Helical minibinders against a MEDS domain-containing protein

A phenylalanine projects from a helix of the target, a MEDS domain-containing protein from Pseudomonadota. Nearby, strands supply isoleucine, methionine and valine side chains, and loops add a lysine and arginines. A 65-residue minibinder meets this surface mainly through its first two helices. All structures and binding outcomes here are computed predictions, not experimental measurements.

Target sequence: MPTTLWGKTKMTHTERFVSMGFTDEQFPAGTHMCYIYKDDQERKEFIAKYLSLGLQGHEKVNYFVDVISPEEMRAQFNELGLNLPLEMDERDFSISRALEIYCTGSKFVPENTLQKLRSMYALSIDEGYSGTRISGEMSWVLREGLEDTDRLMEYESLVNTVLLDYPLTAICQYDARRFNGSTLFDVLNVHPMMIIRGQVVRNPYYVVPEKFLANYVAPSFWS

Starting binder: HKMTPEEKAAELEELRKKYKNMGDSDSPYVLEQALLIIEQDPDMMGSKFFRDLAEEIKEKLRRMQ

Backbone model:
């Protein structure tokens, strides 16, 4: 008896196309983008459009803010025209502190954050959203006193593996003024897409996780 | 942890090998991204290799206009 690939062996969550809001093109859900920026106002305008299109598309939207409070960030997005309804459900649009998403205490634990991403997507689907859209301010990694922040590129690479089964759409924001060039080139190696001049562009320097992780060794200090 | 001069030199050599062909792209977006990364880093701009690569990229971008 034939069993259809549909019913038993092939389940995909990735056949949806989405708008990014700051460009007219559509992209597959689960697009993983880096945004290396140098202008704060331009960044916030693009990100506000990106988040707004998620809400209009009935996606669950999560934002991870670093420097200012979530309440301040929500106010800035509203000022930029995100047009949040007066009674917007906090489940629709969540703004969290980046440190709370990425760290347990003072320690960065990639595995924990990867599991949070899986859970965010699964919960969004269970709650009837069309998908999940996220963006995070990656300047959190530069804070003093954090442990294991040298695992950042390992994390970013493994996000691509998570997205195969949990296709949330993601923009990871990197302030070009604060990161050295070596780190920013590593950022290019772990994101298949990049945002430049307001466009979402295929990143030819992307390296699939299997290959990237085989050559990437975090510094290790044995006694 | 501060890198020793030997460690810094080794890192720059690995970056040179990894990115020696970055100027070969035909995408102005890819070229502009690379240029932004190189020019914002004072250590890269202190390297003749990266200064020459930045100039190569600028010349190529100019011809694309």

At the start, binder residues Y19, M22, I37, I38 and M44 surround that phenylalanine, target F185. Each design makes several swaps in the best design so far, which changes only when a variant is predicted to improve on it.

The first design combines M22→R and D41→S. In helix 1, M22 lies against target F185 and Y205, while the loop residue D41 hydrogen-bonds to the backbone of target G181. The variant is predicted to bind far more weakly than the start, and it has no reliable placement. A charge among aromatic rings or a side chain too short to reach the backbone could be responsible.

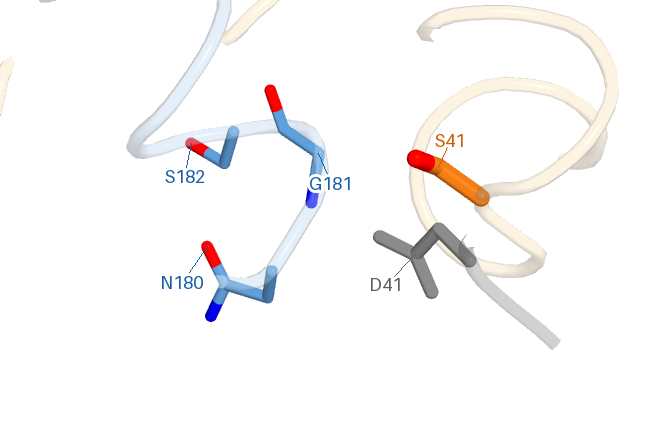
D41→S beside target N180, G181 and S182, with the old side chain gray, the new one orange and target residues blue. Here and below, any dashes link polar atoms that lie close in one sampled model; the text goes by what most predictions agree on, which may be fewer bonds.

Next come K18→S, I37→Q and M44→I. K18 hydrogen-bonds to target N189, I37 in helix 2 nestles among target I36, L184, F185 and L188, and M44 in helix 3 touches target G181 and F185. Predicted affinity is much lower, and no clear binding mode emerges. Putting a polar amide among nonpolar side chains is a plausible cause.

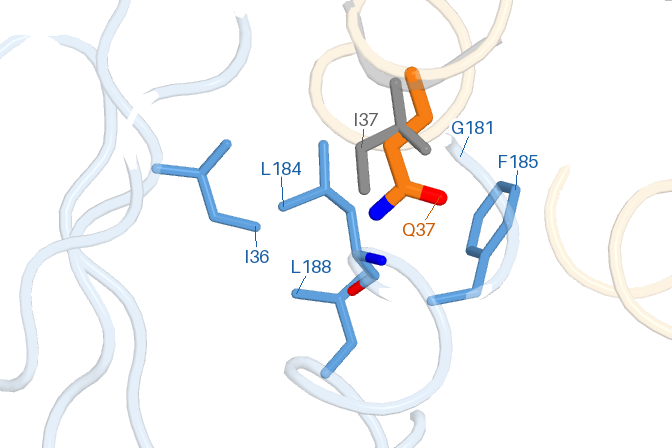
I37→Q, overlaid on the earlier pose, among target I36, L184, F185 and L188.

Another design joins Y19→Q, A34→V and M44→I. Y19 rests on target F185 and hydrogen-bonds to its backbone and to target N189. Binder M44 also meets that phenylalanine, and A34 grazes it. The set is computed to be strongly unfavorable. The binder sits differently, with V34 on target M194 and P204, and Q19 only brushing target V208 and P209. Losing the tyrosine may remove an anchor for helix 1.

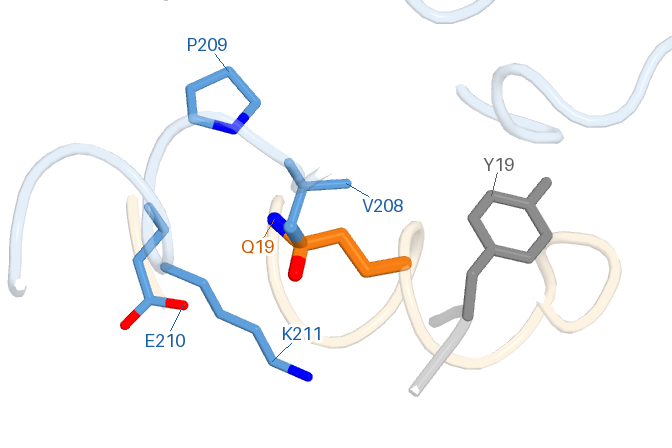
Y19→Q, with the old binder overlaid on the new pose, near target V208, P209, E210 and K211.

H1→I, I37→W and D41→L alter a faint contact with target F221, the packing around target L184, and the bond to target G181, respectively. This binder is far less likely to bind, by the model, which cannot place it with confidence. Tryptophan may be too bulky here, and a leucine side chain cannot hydrogen-bond.

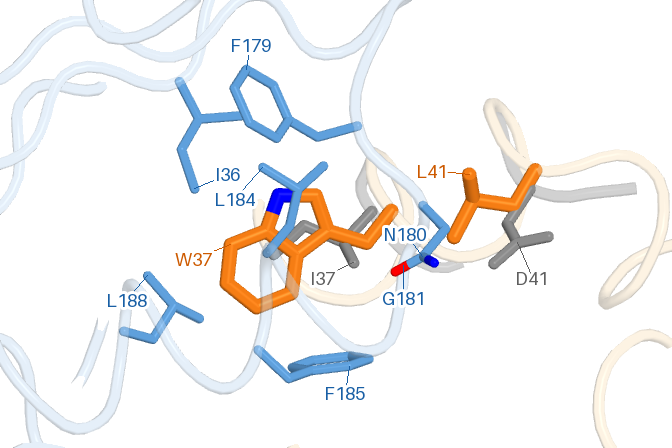
I37→W and D41→L, overlaid on the earlier pose, near target I36, G181, L184 and F185.

M3→S is paired with Y29→F. M3 has no regular partner, whereas Y29 in helix 2 lies across target I196, R197, Q199 and V201. The pair is predicted to bind more tightly, and both swaps are carried forward. F29 keeps those neighbors except Q199, and binder Y19 loses its bond to target N189. The contacts do not explain the gain.

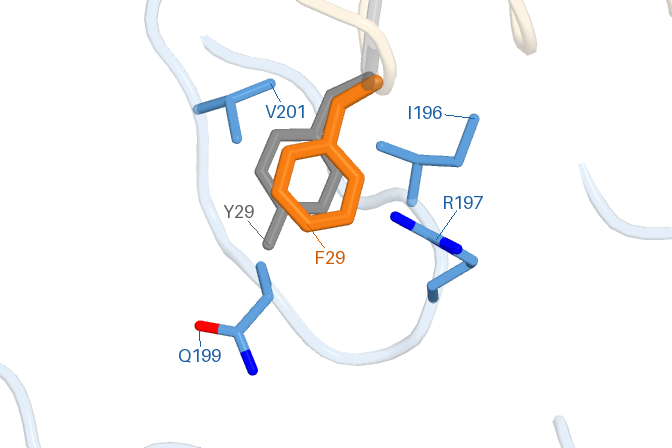
Y29→F against target I196, R197, Q199 and V201.

On this background, V30→Y and Q33→K change helix 2, where V30 touches target M194, P204 and Y205, and Q33 reaches target I36, L188, M194 and I196. The swaps are expected to hurt badly. No dependable complex results, perhaps because the ring crowds its neighbors or the lysine buries an unpaired charge.

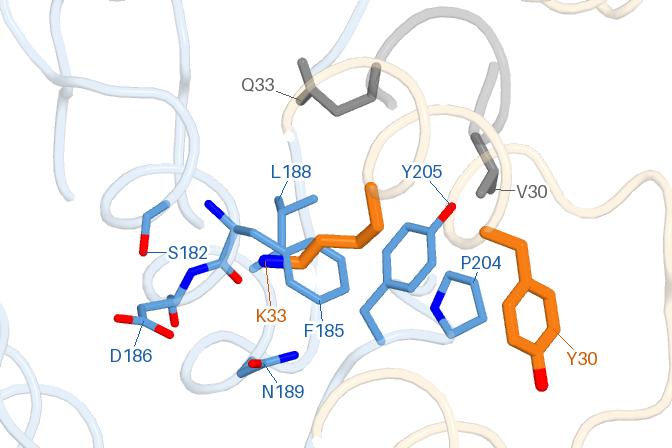
V30→Y and Q33→K, overlaid on the earlier pose, near target F185, L188, P204 and Y205.

The following design carries K20→Q, F29→Y and E32→Y. K20 makes no lasting contact, F29 covers target I196, R197 and V201, and E32 forms a salt bridge with R197. Predicted affinity is about the same, so the swaps are not kept. Y32 lies along target I196 and R197, where packing may compensate for the lost charge pair.

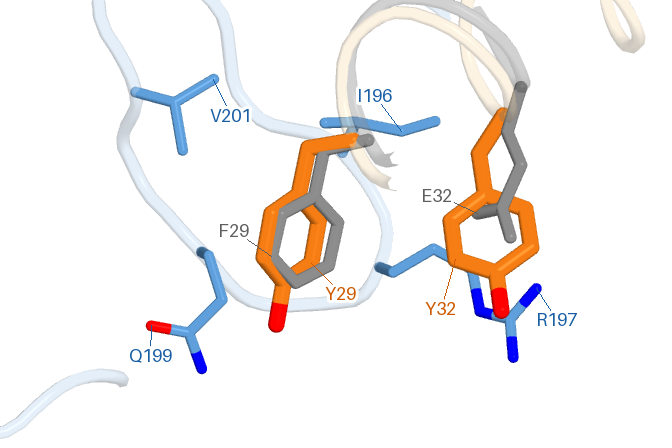
F29→Y and E32→Y beside target I196, R197, Q199 and V201.

K18→M, F29→R and L36→R are tried together. K18 now pairs with target D186, F29 lies on the strand residues, and binder L36 leans on target K38. Binding is predicted to be far weaker, with no settled orientation. The arginines replace nonpolar contacts and may be repelled by target R197 and K38.

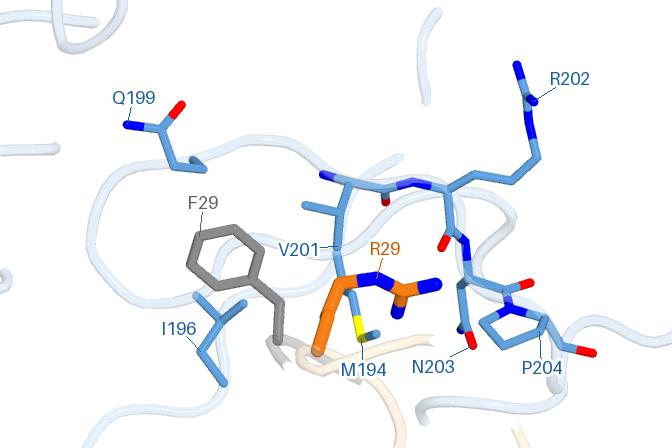
F29→R, overlaid on the earlier pose, near target M194, I196, Q199 and V201.

With N21→W, E32→K and Q40→R, the affected contacts are a light touch on target Y205, the salt bridge to target R197, and a loose approach to target K38 and A176. The combination is computed to be highly unfavorable, and its position is uncertain. Repulsion is again plausible, since both new positive charges would lie near basic target residues.

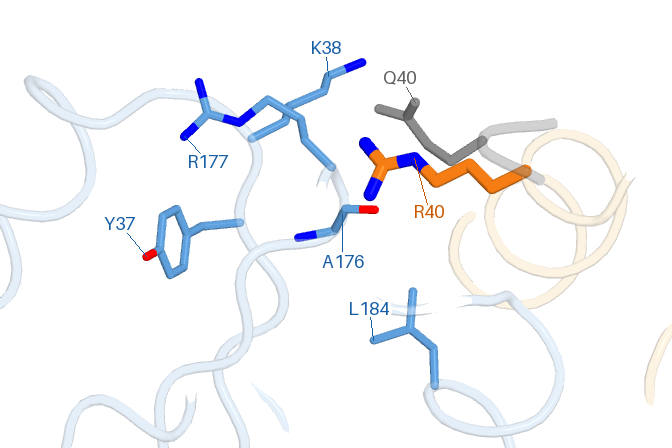
Q40→R, overlaid on the earlier pose, near target Y37, K38, A176 and R177.

E11→M and G23→A, at helix 1 positions without steady partners, accompany F29→Y over target I196, R197 and V201. Predicted affinity is higher, making this the best design so far. Y29 regains target Q199, binder L15 meets target S182, and binder Y19 bonds to the backbone of target G181. M11 and A23 make no steady contact, though alanine may stabilize the helix. Improved designs have now carried either ring at position 29, suggesting that the hydroxyl matters little.

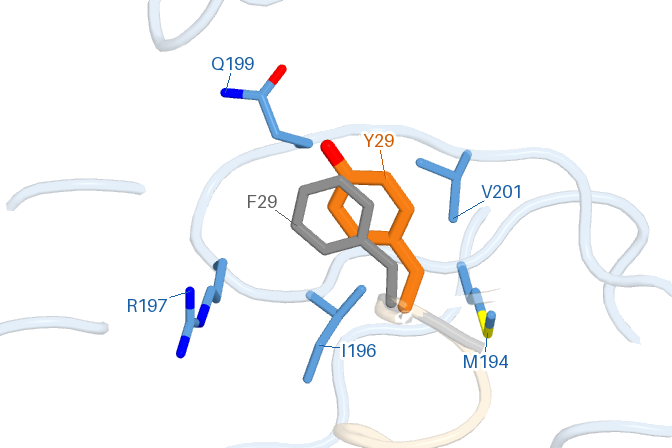
F29→Y beside target M194, I196, R197, Q199 and V201.

The next set is K17→P, N21→D and Q33→M. K17 has no consistent contact, N21 skims target Y205, and Q33 sits among target I36, L188 and M194. The swaps are expected to help, and all are carried forward. M33 adds target I196 to its neighbors, D21 hydrogen-bonds to target Y205, and binder H1 reaches target S223. Methionine probably suits this nonpolar patch better than an amide does, although its contribution is not isolated.

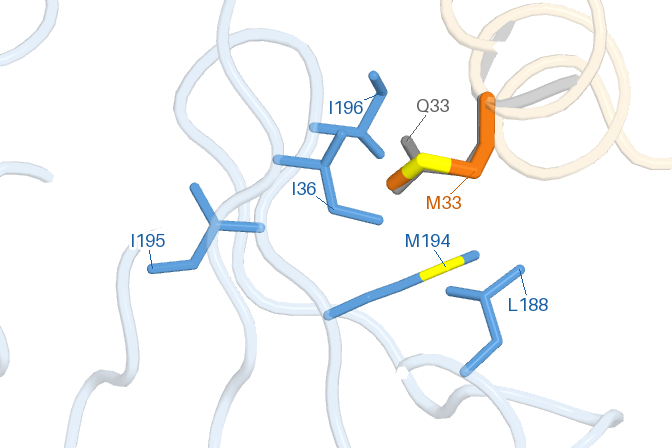
Q33→M among target I36, L188, M194, I195 and I196.

E32→W and Q40→L follow. E32 touches target I196 and pairs with R197, and Q40 lies against target K38, A176 and R177. Predicted binding is essentially unchanged, and the best design so far stands. Both replacements keep the same neighbors, which suggests that neither position needs its original polar group.

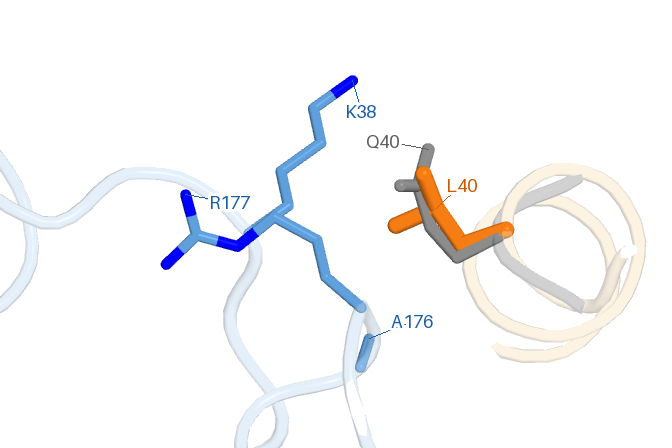
Q40→L beside target K38, A176 and R177.

K18→R and M44→R replace a lysine now resting on target F185 and a methionine just within reach of target G181. By the model, this variant is much less likely to bind. R18 still meets the phenylalanine and R44 only grazes the target, but binder D21 loses its bond to target Y205, and binder M22 leaves target L188. The local contacts do not account for so large a drop.

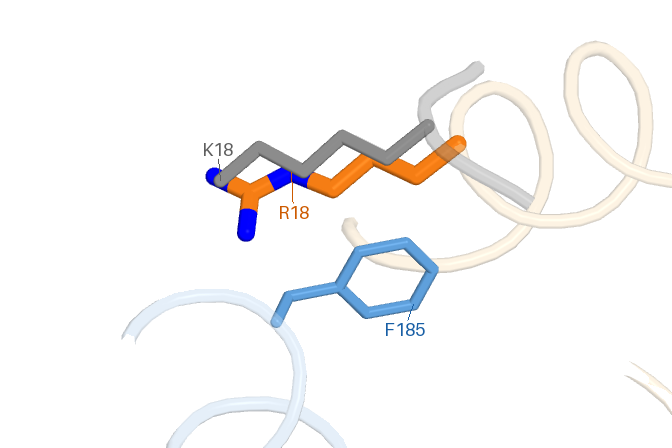
K18→R beside target F185.

Another design brings M11→Q, Y19→W and M44→H. M11 now touches target S182 and F221, Y19 covers target F185 while bonding to the G181 backbone, and M44 brushes that glycine. Predicted affinity is far lower. Q11 loses target F221, H44 settles against target G181, and W19 keeps the ring contact without the hydrogen bond. As with glutamine earlier, the replacement at 19 may lack tyrosine's combination of ring and hydroxyl.

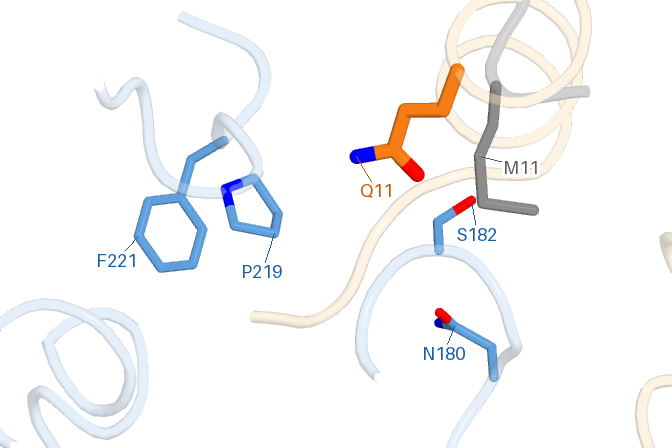
M11→Q near target N180, S182, P219 and F221.

E32→M and M33→I alter the partner of target R197 and the residue lodged among target I36, L188, M194 and I196. The pair is computed to be roughly neutral and is not retained. M32 lies on target I196 and R197, and I33 keeps the methionine's neighbors except I196. Nonpolar character seems to count for more than exact shape at position 33.

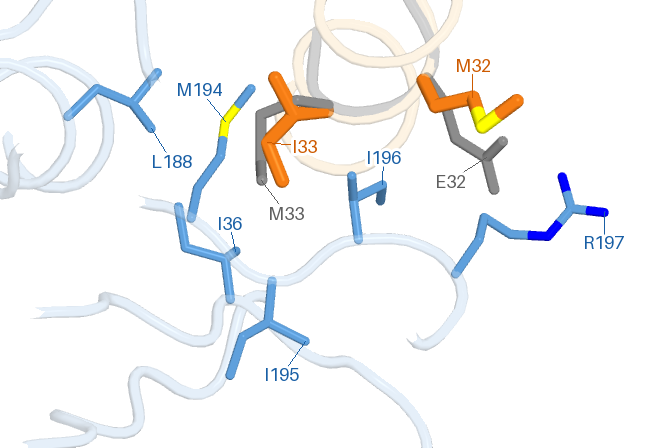
M33→I and E32→M near target I36, L188, M194, I196 and R197.

L15→K, V30→M and D41→H are combined next. L15 touches target G181 and S182, V30 meets target P204 and Y205, and D41 lies on target N180 while bonding to the G181 backbone. The design is predicted to bind more weakly and is set aside. Yet K15 forms a salt bridge with target D186, M30 adds target M194, and H41 bonds instead to the backbones of target A176 and F179. Aspartate may better suit the partial positive charge where the target helix begins, consistent with the serine and leucine designs.

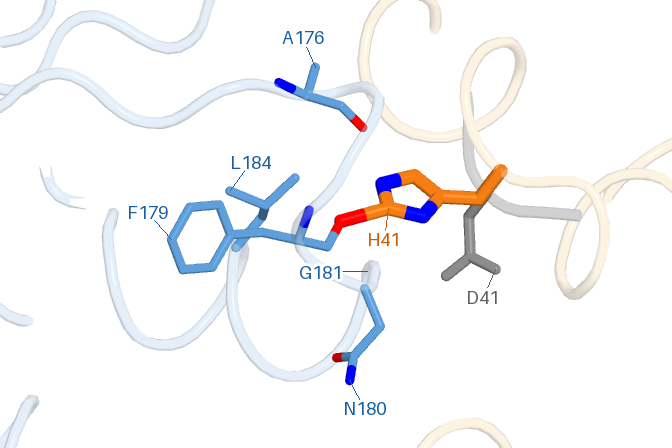
D41→H near target A176, F179, N180, G181 and L184.

The best design overall carries M3→S, E11→M, K17→P, N21→D, G23→A and Q33→M, with tyrosine back at position 29. It is predicted to bind far more tightly than the start, with a confidently modelled interface.

Its sequence: HKSTPEEKAAMLEELRPKYKDMADSDSPYVLEMALLIIEQDPDMMGSKFFRDLAEEIKEKLRRMQ

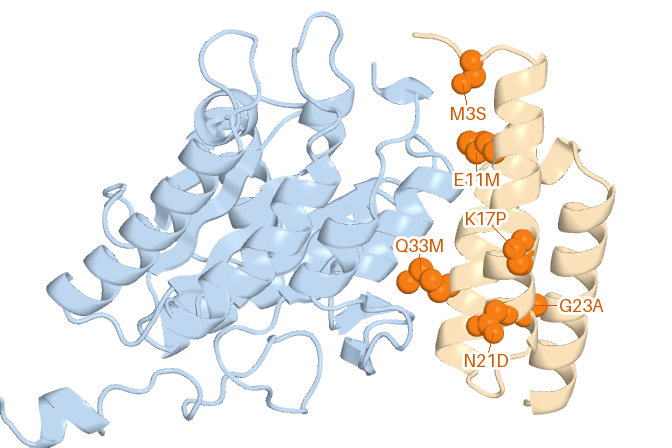
The whole final complex, with the target pale blue, the binder pale orange and side chains that differ from the start as orange spheres.

The predictions favor a nonpolar interface edged with hydrogen bonds, though every swap comes in company and each preference is an inference. On binder helix 1, Y19 and M22 cover target F185, while D21 bonds to target Y205. Helix 2 does best with tyrosine or phenylalanine at 29 over target I196 and V201, a compact valine at 30, methionine or isoleucine at 33 against target L188 and M194, and isoleucine at 37 against target L184. Binder D41 holds the backbone of target G181, and positions 32 and 40 tolerate nonpolar replacements.

The predictions disfavor designs with positive charge at binder positions 22, 29, 32, 33, 36 or 40, which face nonpolar or basic target surface, and those with glutamine or tryptophan at 37. They also favor keeping binder K18, Y19, D41 and M44, since every design that replaces one has lower predicted affinity.